Side-chain replacements in an antibody against a Uma2 family endonuclease

The target was a Uma2 family endonuclease, or possibly one domain of it, from a Candidatus Competibacteraceae bacterium: MDLPCKAPKLITEVLNSTFFCKDRLKKRLAYQQIGSLEEYMRVAQEIRHVEIYRRTEDWQVSIHISGQVELRSVQFCLDIDELYTNID

The starting antibody Fv, numbered sequentially along each chain, was: VH: EVQLVESGGGLVQPGGSLRLSCAASGFTSSAILMHWVRQAPGKGLEWVASIFTLFGLISYADSVKGRFTISADTSKNTAYLQMNSLRAEDTAVYYCARRPPYTSSGSGSRNYLAYWGQGTLVTVSS VL: DIQMTQSPSSLSASVGDRVTITCRASQSIRNNLAWYQQKPGKAPKLLIYSASTLQSGVPSRFSGSRSGTDFTLTISSLQPEDFATYYCQQFLLRLLRLTFGQGTKVEIK

Co-folded model of the target and the binder:
Amino acid sequence: MDLPCKAPKLITEVLNSTFFCKDRLKKRLAYQQIGSLEEYMRVAQEIRHVEIYRRTEDWQVSIHISGQVELRSVQFCLDIDELYTNID
Amino acid sequence: EVQLVESGGGLVQPGGSLRLSCAASGFTSSAILMHWVRQAPGKGLEWVASIFTLFGLISYADSVKGRFTISADTSKNTAYLQMNSLRAEDTAVYYCARRPPYTSSGSGSRNYLAYWGQGTLVTVSS
Amino acid sequence: DIQMTQSPSSLSASVGDRVTITCRASQSIRNNLAWYQQKPGKAPKLLIYSASTLQSGVPSRFSGSRSGTDFTLTISSLQPEDFATYYCQQFLLRLLRLTFGQGTKVEIK
Repeated sequence: MDLPCKAPKLITEVLNSTFFCKDRLKKRLAYQQIGSLEEYMRVAQEIRHVEIYRRTEDWQVSIHISGQVELRSVQFCLDIDELYTNID
Repeated sequence: EVQLVESGGGLVQPGGSLRLSCAASGFTSSAILMHWVRQAPGKGLEWVASIFTLFGLISYADSVKGRFTISADTSKNTAYLQMNSLRAEDTAVYYCARRPPYTSSGSGSRNYLAYWGQGTLVTVSS
Repeated sequence: DIQMTQSPSSLSASVGDRVTITCRASQSIRNNLAWYQQKPGKAPKLLIYSASTLQSGVPSRFSGSRSGTDFTLTISSLQPEDFATYYCQQFLLRLLRLTFGQGTKVEIK
């Protein structure tokens, strides 16, 4: 474990197209133990795929491939279609 | 009131270094998505570098890659541009620009540069 | 990388004229294009975003349109305060890469 920074409210992890890494599950579970953390986001690089996990939703995943998603912890609205403009 | 203030410009000899700052106030988001854009005297706008702290992404124009370093301090809502190995062609007014990261409507998530500082002049001259 | 080809580089016009400026993207950017106005000694000012949406406080004589990868800024009746340089701009968020057109200077005829 290294703490990712001081007291993060949001952690973002950028994924590649080979997604079956057990270390990613281990990291996600470890991040959920960070008391300050409110949201965790995973972002695929080469396909339309964003995962959002929120403390207020008991860390249940929501998967976004289009439209907008609000990152409440940092007051930022992410447009998935803009994020993946050049990806089918 | 939203403001962006650049600082750190000045006169420097070729090969020298400068560090620019862009301090933001009036923004509610702790995420920084910020761009440095420069304009040489009598010339058009040229993108220089961007930082997006939400994704840990940094990007540079080819003309500055390897010489300039962009960074941010989210606790101060401030971004920086460290400029090394400066050349005469780097002479320009340097602007920082952002969009508001907080608008819940679809238009607010688009990356349009609604906020600009007034610029800081960098002159690289012997 | 996406190149933005803006034309013309300059034009001369009179107050009241209809002015049209174009930008062509080297590949599809959908509606992710913005237009800016810049006056000498000032920072650029956002006019239009999402290809056709007018920014708050911008006069309705400004409009934008898209046909494929071709984008157009139109000033329906040029006013004295509209003599300026105009830029188009695209931004690829995932790659964090931003490109301006070369600019169009609109001058008094």

The heavy-chain loops lay along the target's strand from Val74 to Asp79 and reached a largely hydrophobic patch around Met41, Val43 and Leu71. The light chain met the helix at Glu82 to Thr85. Every structure and binding effect described here was computed, not measured. Residues without a chain label belong to the target, and the baseline is the best design so far.

The first mutant was heavy-chain S105T + light-chain R94L. The serine grazed Gln68, while the arginine hydrogen-bonded to the Gln45 backbone and lay against Leu83 and Ile87. Predicted binding was about unchanged, so the baseline stayed. The threonine found no steady partner, and the leucine touched Leu83 and Tyr84, perhaps offsetting the lost bond.

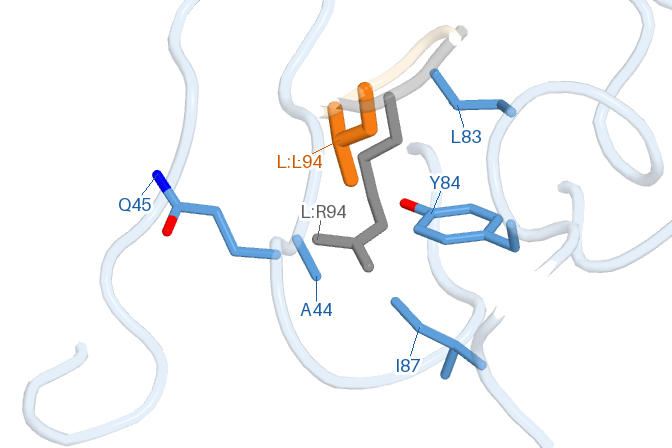
Light-chain R94L near Gln45, Leu83 and Tyr84, with the old side chain gray, the new one orange and target residues blue. Only one of the repeated predictions is pictured each time, with dashes for its possible hydrogen bonds; the text goes by what most predictions agree on, which may be fewer bonds.

Heavy-chain L54I + R99S changed a leucine resting on Leu10, Met41, Leu71 and Phe76, and an arginine touching Phe76. Making these replacements left modelled binding where it was, and neither was kept. The isoleucine traded Met41 for Val74. The serine lost contact, but heavy-chain Arg110 picked up Phe76, possibly compensating.

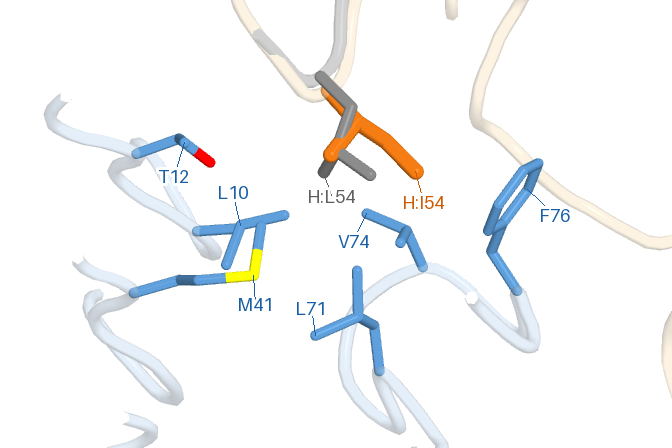
Heavy-chain L54I among Leu10, Met41, Leu71, Val74 and Phe76.

Light-chain L93T replaced a leucine that leaned on Glu82 and Leu83. For this mutant, the interface was predicted to bind far worse, and it was discarded. No reliable bound arrangement emerged. Threonine is shorter and more polar, and probably could not cover Leu83 as leucine had.

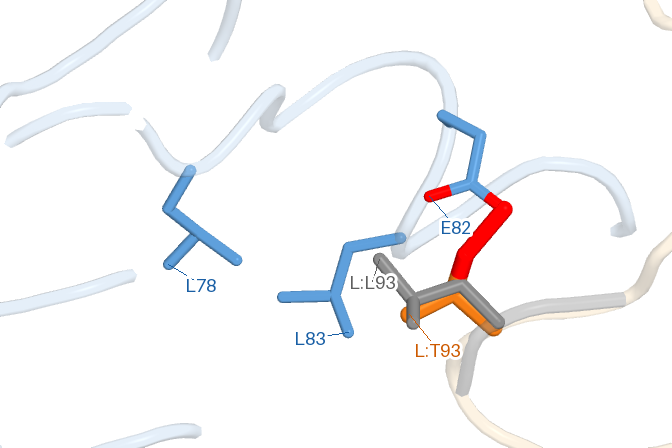
Light-chain L93T beside Leu78, Glu82 and Leu83.

Heavy-chain P101A replaced a proline sitting against Phe76. With it, the predicted association improved, giving a new baseline. The alanine kept Phe76 and added a backbone-to-backbone hydrogen bond with Cys77. Proline has no amide hydrogen and restricts the backbone, so removing it likely helped the loop pair with the target's strand.

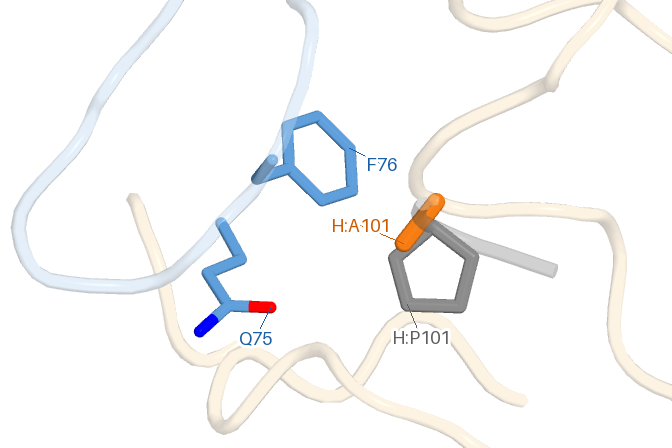
Heavy-chain P101A beside Gln75 and Phe76.

Heavy-chain G106R + N111S altered residues that now only brushed Gln68 and Glu82, respectively. The mutant's computed grip was no tighter or looser, and the baseline stood. The arginine settled against Gln68 and the serine had no lasting contact, suggesting that both positions were peripheral.

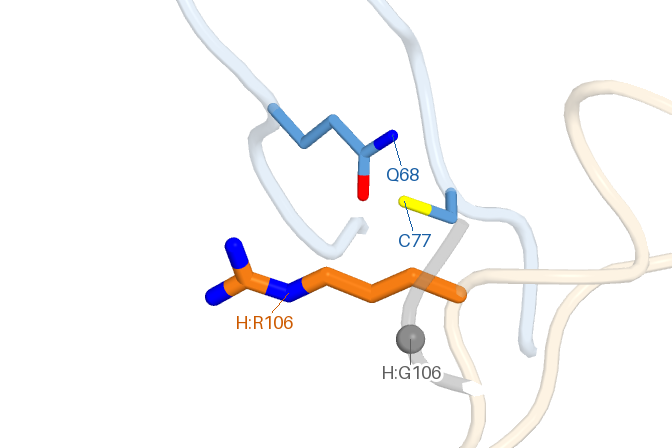
Heavy-chain G106R near Gln68 and Cys77.

Consider heavy-chain S29V, at a serine hydrogen-bonded to the backbone of Val74 and Gln75. Predicted binding became far worse, and the mutant was dropped. It had no trustworthy placement on the target. Valine lacks the hydroxyl and branches close to the backbone, so it may have both broken the bonds and crowded the strand.

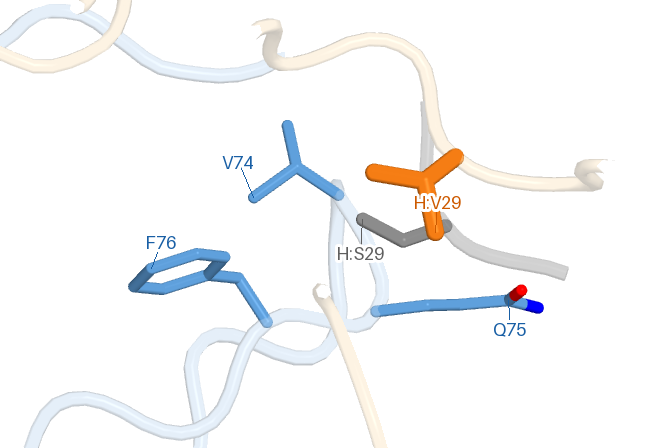
Heavy-chain S29V near Val74, Gln75 and Phe76.

Heavy-chain S29G + F55W + light-chain L92F changed that same serine, a phenylalanine contacting Thr12, Met41, Val43, Leu78 and Leu83, and a leucine on Thr85. Together they lowered predicted binding and were set aside. The glycine retained a backbone bond to Gln75, the tryptophan bonded to Thr12 but left Val43, and the new phenylalanine added Asn86. Heavy-chain Leu54 lost Met41, Leu71 and its Thr12 bond, perhaps displaced by the larger ring, though no single replacement could be blamed.

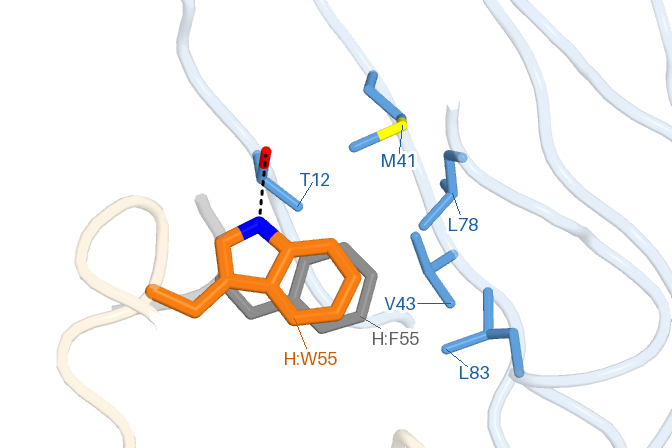
Heavy-chain F55W among Thr12, Met41, Val43, Leu78 and Leu83.

Heavy-chain S30M replaced a serine whose backbone bonded to that of Val74. This interface was predicted to bind worse, so the serine stayed. The bond survived, but heavy-chain Tyr102 lost Glu70 and Gln75. The longer side chain may have shifted neighbouring loops, although the contacts did not show how.

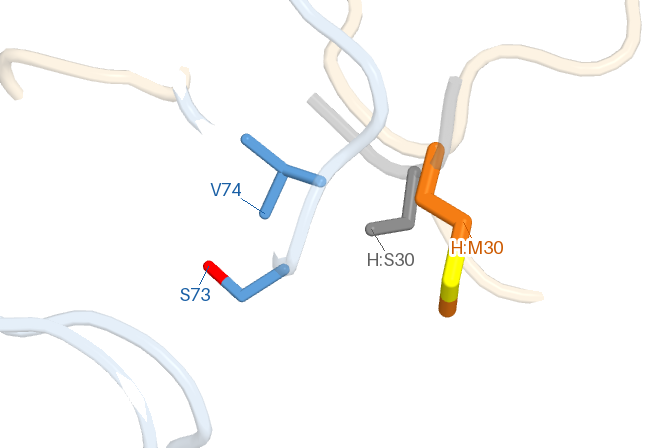
Heavy-chain S30M beside Ser73 and Val74.

Heavy-chain Y102F + S109E changed a tyrosine that hydrogen-bonded to Glu70 and lay along Gln75 and Phe76, and a serine skimming Phe76 and Cys77. The modelled association held, and the baseline was retained. The phenylalanine kept the ring contacts and added Cys77, while the glutamate engaged nothing steadily. The tyrosine hydroxyl therefore seemed dispensable.

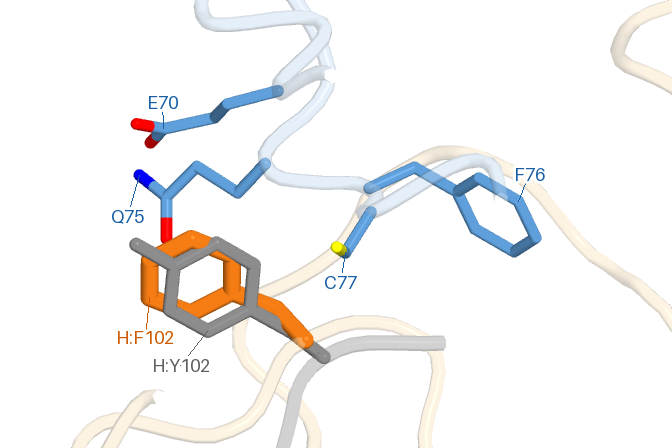
Heavy-chain Y102F near Glu70, Gln75, Phe76 and Cys77.

Heavy-chain A31V + light-chain L92F enlarged an alanine on Val74 and Phe76 and the leucine on Thr85. The predicted grip was tighter, and both entered the baseline. Each residue kept the same partners, while heavy-chain Leu54 lost Leu10. Fuller hydrophobic packing was a plausible cause, but the two contributions could not be separated.

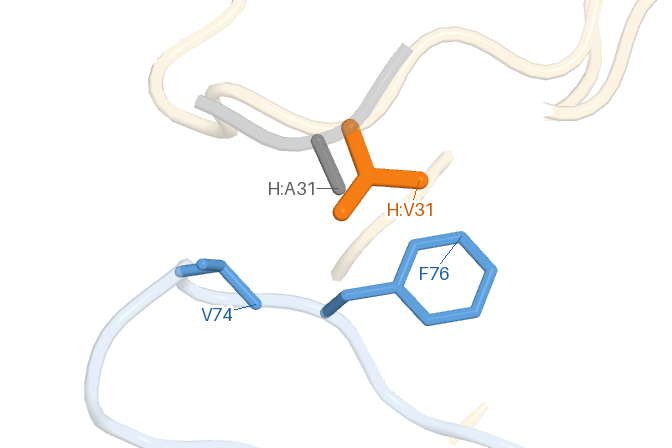
Heavy-chain A31V against Val74 and Phe76.

Next came heavy-chain L54V + A101D, at the leucine on Met41, Leu71 and Phe76 and the alanine engaging Phe76 and Cys77. Computed binding fell sharply, and the pair was rejected. The valine bonded to Thr12 through its backbone but packed only against Leu71, and the aspartate lost both partners. A shortened hydrophobic side chain, a charge beside Phe76, or both could have been responsible.

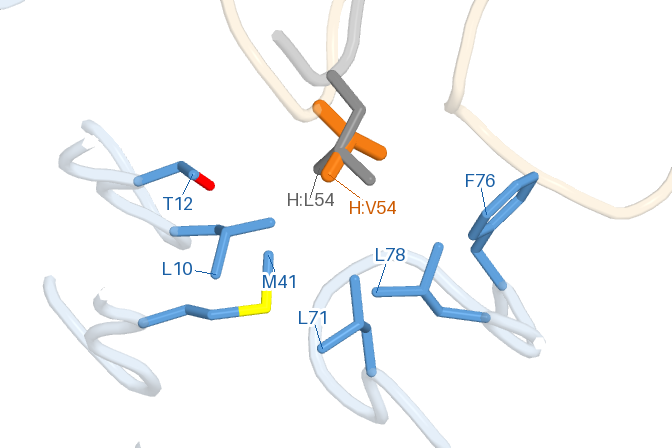
Heavy-chain L54V among Thr12, Met41, Leu71 and Phe76.

Heavy-chain F55L + G108A + light-chain R30K changed the phenylalanine on the Met41 patch, a glycine backbone-bonded to Gln68, and an arginine touching Thr85 and salt-bridged to Asp88. Making all three raised predicted binding, and they were carried forward. The leucine touched its patch only lightly, and the lysine kept the salt bridge. The alanine kept its bond and added packing against Gln68, Cys77 and Asp79, a possible source of the gain that was never tested alone.

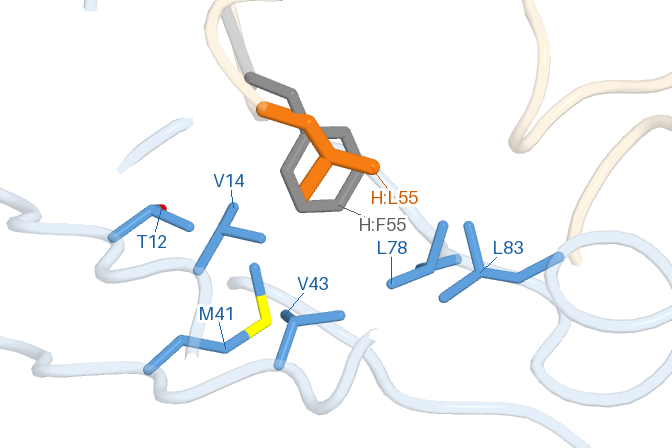
Heavy-chain F55L near Val14, Met41, Val43 and Leu83.

Heavy-chain Y102R + light-chain R94F replaced the tyrosine spanning Glu70 and Gln75 to Cys77, and the arginine now bonded to Gln45 and touching Leu83. The resulting interface was predicted to bind better and became the baseline. The new arginine formed a salt bridge with Glu70, while the phenylalanine spread across Val14, Val43, Ala44, Gln45, Leu83 and Tyr84. Charge pairing and burial of the ring may each have helped.

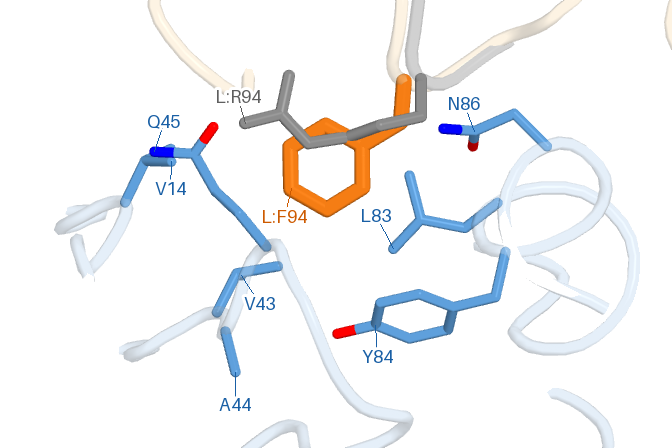
Light-chain R94F among Val14, Val43, Gln45, Leu83 and Tyr84.

Heavy-chain V31L + L54N + light-chain N32S altered the valine on Val74 and Phe76, the leucine on Met41, Leu71, Phe76 and Leu78, and an asparagine bonded to Thr85. The predicted association deteriorated badly, and none was kept. No dependable complex was obtained. A polar amide in the hydrophobic patch was a likely liability, though the other replacements could have contributed.

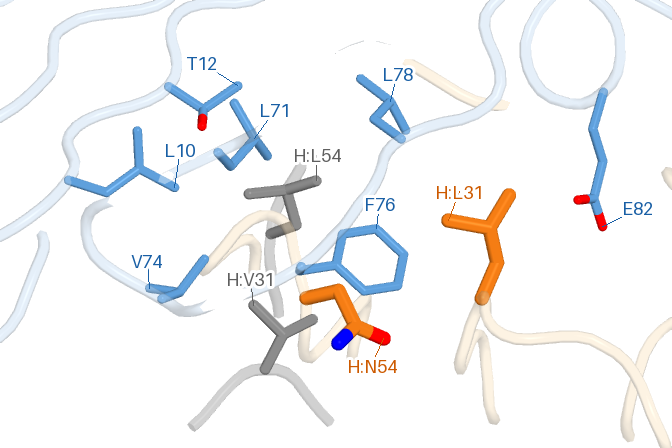
Heavy-chain L54N + V31L near Leu71, Val74, Phe76 and Leu78.

Heavy-chain L54Y + A108N changed that leucine again, along with the alanine against Gln68, Cys77 and Asp79. The computed grip was much looser, leaving the baseline in place. The tyrosine kept the backbone bond to Thr12 but lay on Leu10 and Val74, and the asparagine lost steady contact. Either may have been too large for its site.

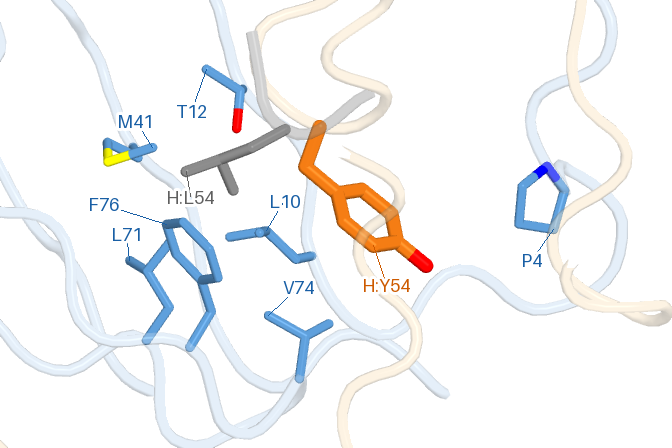
Heavy-chain L54Y near Leu10, Thr12, Leu71 and Val74.

Consider heavy-chain T28S + light-chain F94V, at a threonine grazing Gln75 and the phenylalanine reaching from Val14 to Tyr84. Predicted binding worsened, and both were dropped. The serine behaved like the threonine, but the valine only brushed Leu83 and Asn86, so lost hydrophobic coverage was the likelier cause.

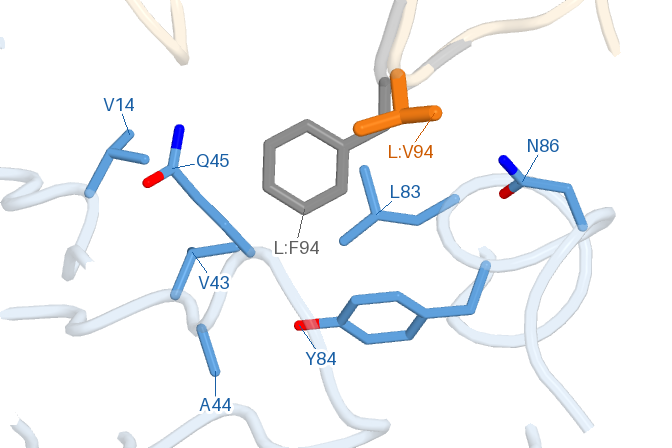
Light-chain F94V near Val14, Val43, Leu83 and Asn86.

Heavy-chain R99N + light-chain F94I replaced an arginine now salt-bridged to Glu82 and the same phenylalanine. Modelled binding stayed put, as did the baseline. The asparagine lost contact, and salt bridges to Glu70 and Asp79 also went, but heavy-chain Arg110 and Asn111 gained bonds to Glu82. The isoleucine held Gln45, Leu83 and Tyr84 and made a backbone bond with Leu83, apparently reaching far enough where valine had not.

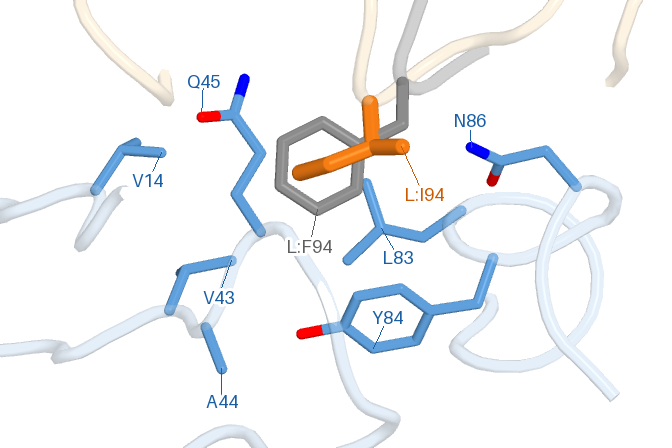
Light-chain F94I near Gln45, Leu83 and Tyr84.

Heavy-chain S107T + S109Q + light-chain F92D changed serines in glancing contact with Gln68, Cys77 and Glu82, and the phenylalanine on Thr85 and Asn86. This interface was predicted to bind no differently and was not adopted. The heavy-chain contacts remained faint, while the aspartate hydrogen-bonded to Asn86, suggesting that this polar edge could accept a bond in place of packing.

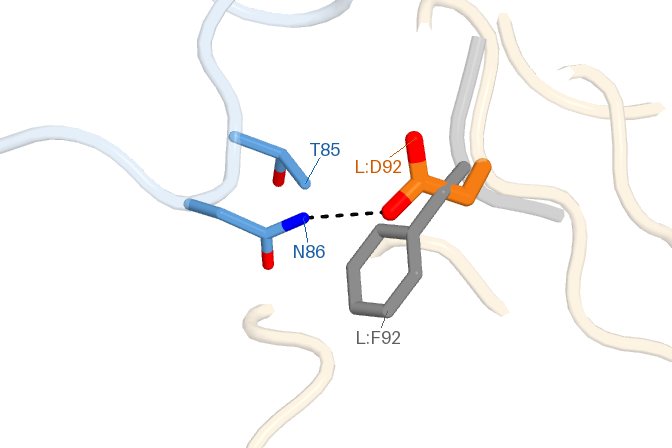
Light-chain F92D beside Thr85 and Asn86.

The best design carried heavy-chain A31V + F55L + P101A + Y102R + G108A and light-chain R30K + L92F + R94F. It had a confidently modelled interface and was predicted to bind far better than the start: VH: EVQLVESGGGLVQPGGSLRLSCAASGFTSSVILMHWVRQAPGKGLEWVASIFTLLGLISYADSVKGRFTISADTSKNTAYLQMNSLRAEDTAVYYCARRPARTSSGSASRNYLAYWGQGTLVTVSS VL: DIQMTQSPSSLSASVGDRVTITCRASQSIKNNLAWYQQKPGKAPKLLIYSASTLQSGVPSRFSGSRSGTDFTLTISSLQPEDFATYYCQQFFLFLLRLTFGQGTKVEIK

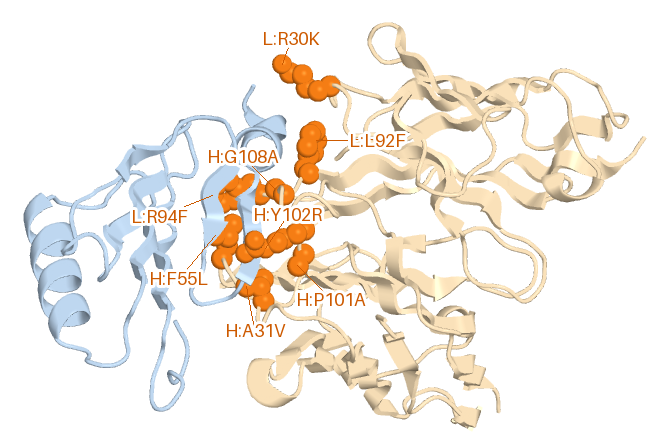
The final complex, with the target pale blue, the binder pale orange and side chains differing from the start as orange spheres.

Overall, the predictions favored hydrophobic coverage of two areas. Around Leu71, Val74 and Phe76, that meant leucine or isoleucine at heavy-chain 54, with valine at 31 and leucine at 55. Around Leu83 and Tyr84, it meant leucine at light-chain 93 and phenylalanine or isoleucine at 94. Along the target's strand, they favored small residues: serines at heavy-chain 29 and 30, and alanines at 101 and 108. Arginines at heavy-chain 99, 102 and 110 complemented Glu82, Glu70 and Asp79, although those salt bridges did not appear essential. Heavy-chain 105 to 107, 109 and 111 and light-chain 92 tolerated the replacements tried.

The clearest things to avoid were threonine at light-chain 93 and valine or methionine in place of heavy-chain Ser29 or Ser30, respectively. On evidence from combined replacements only, the predictions also disfavored shorter, polar or aromatic residues at heavy-chain 54, tryptophan at 55, aspartate at 101, asparagine at 108, and valine at light-chain 94.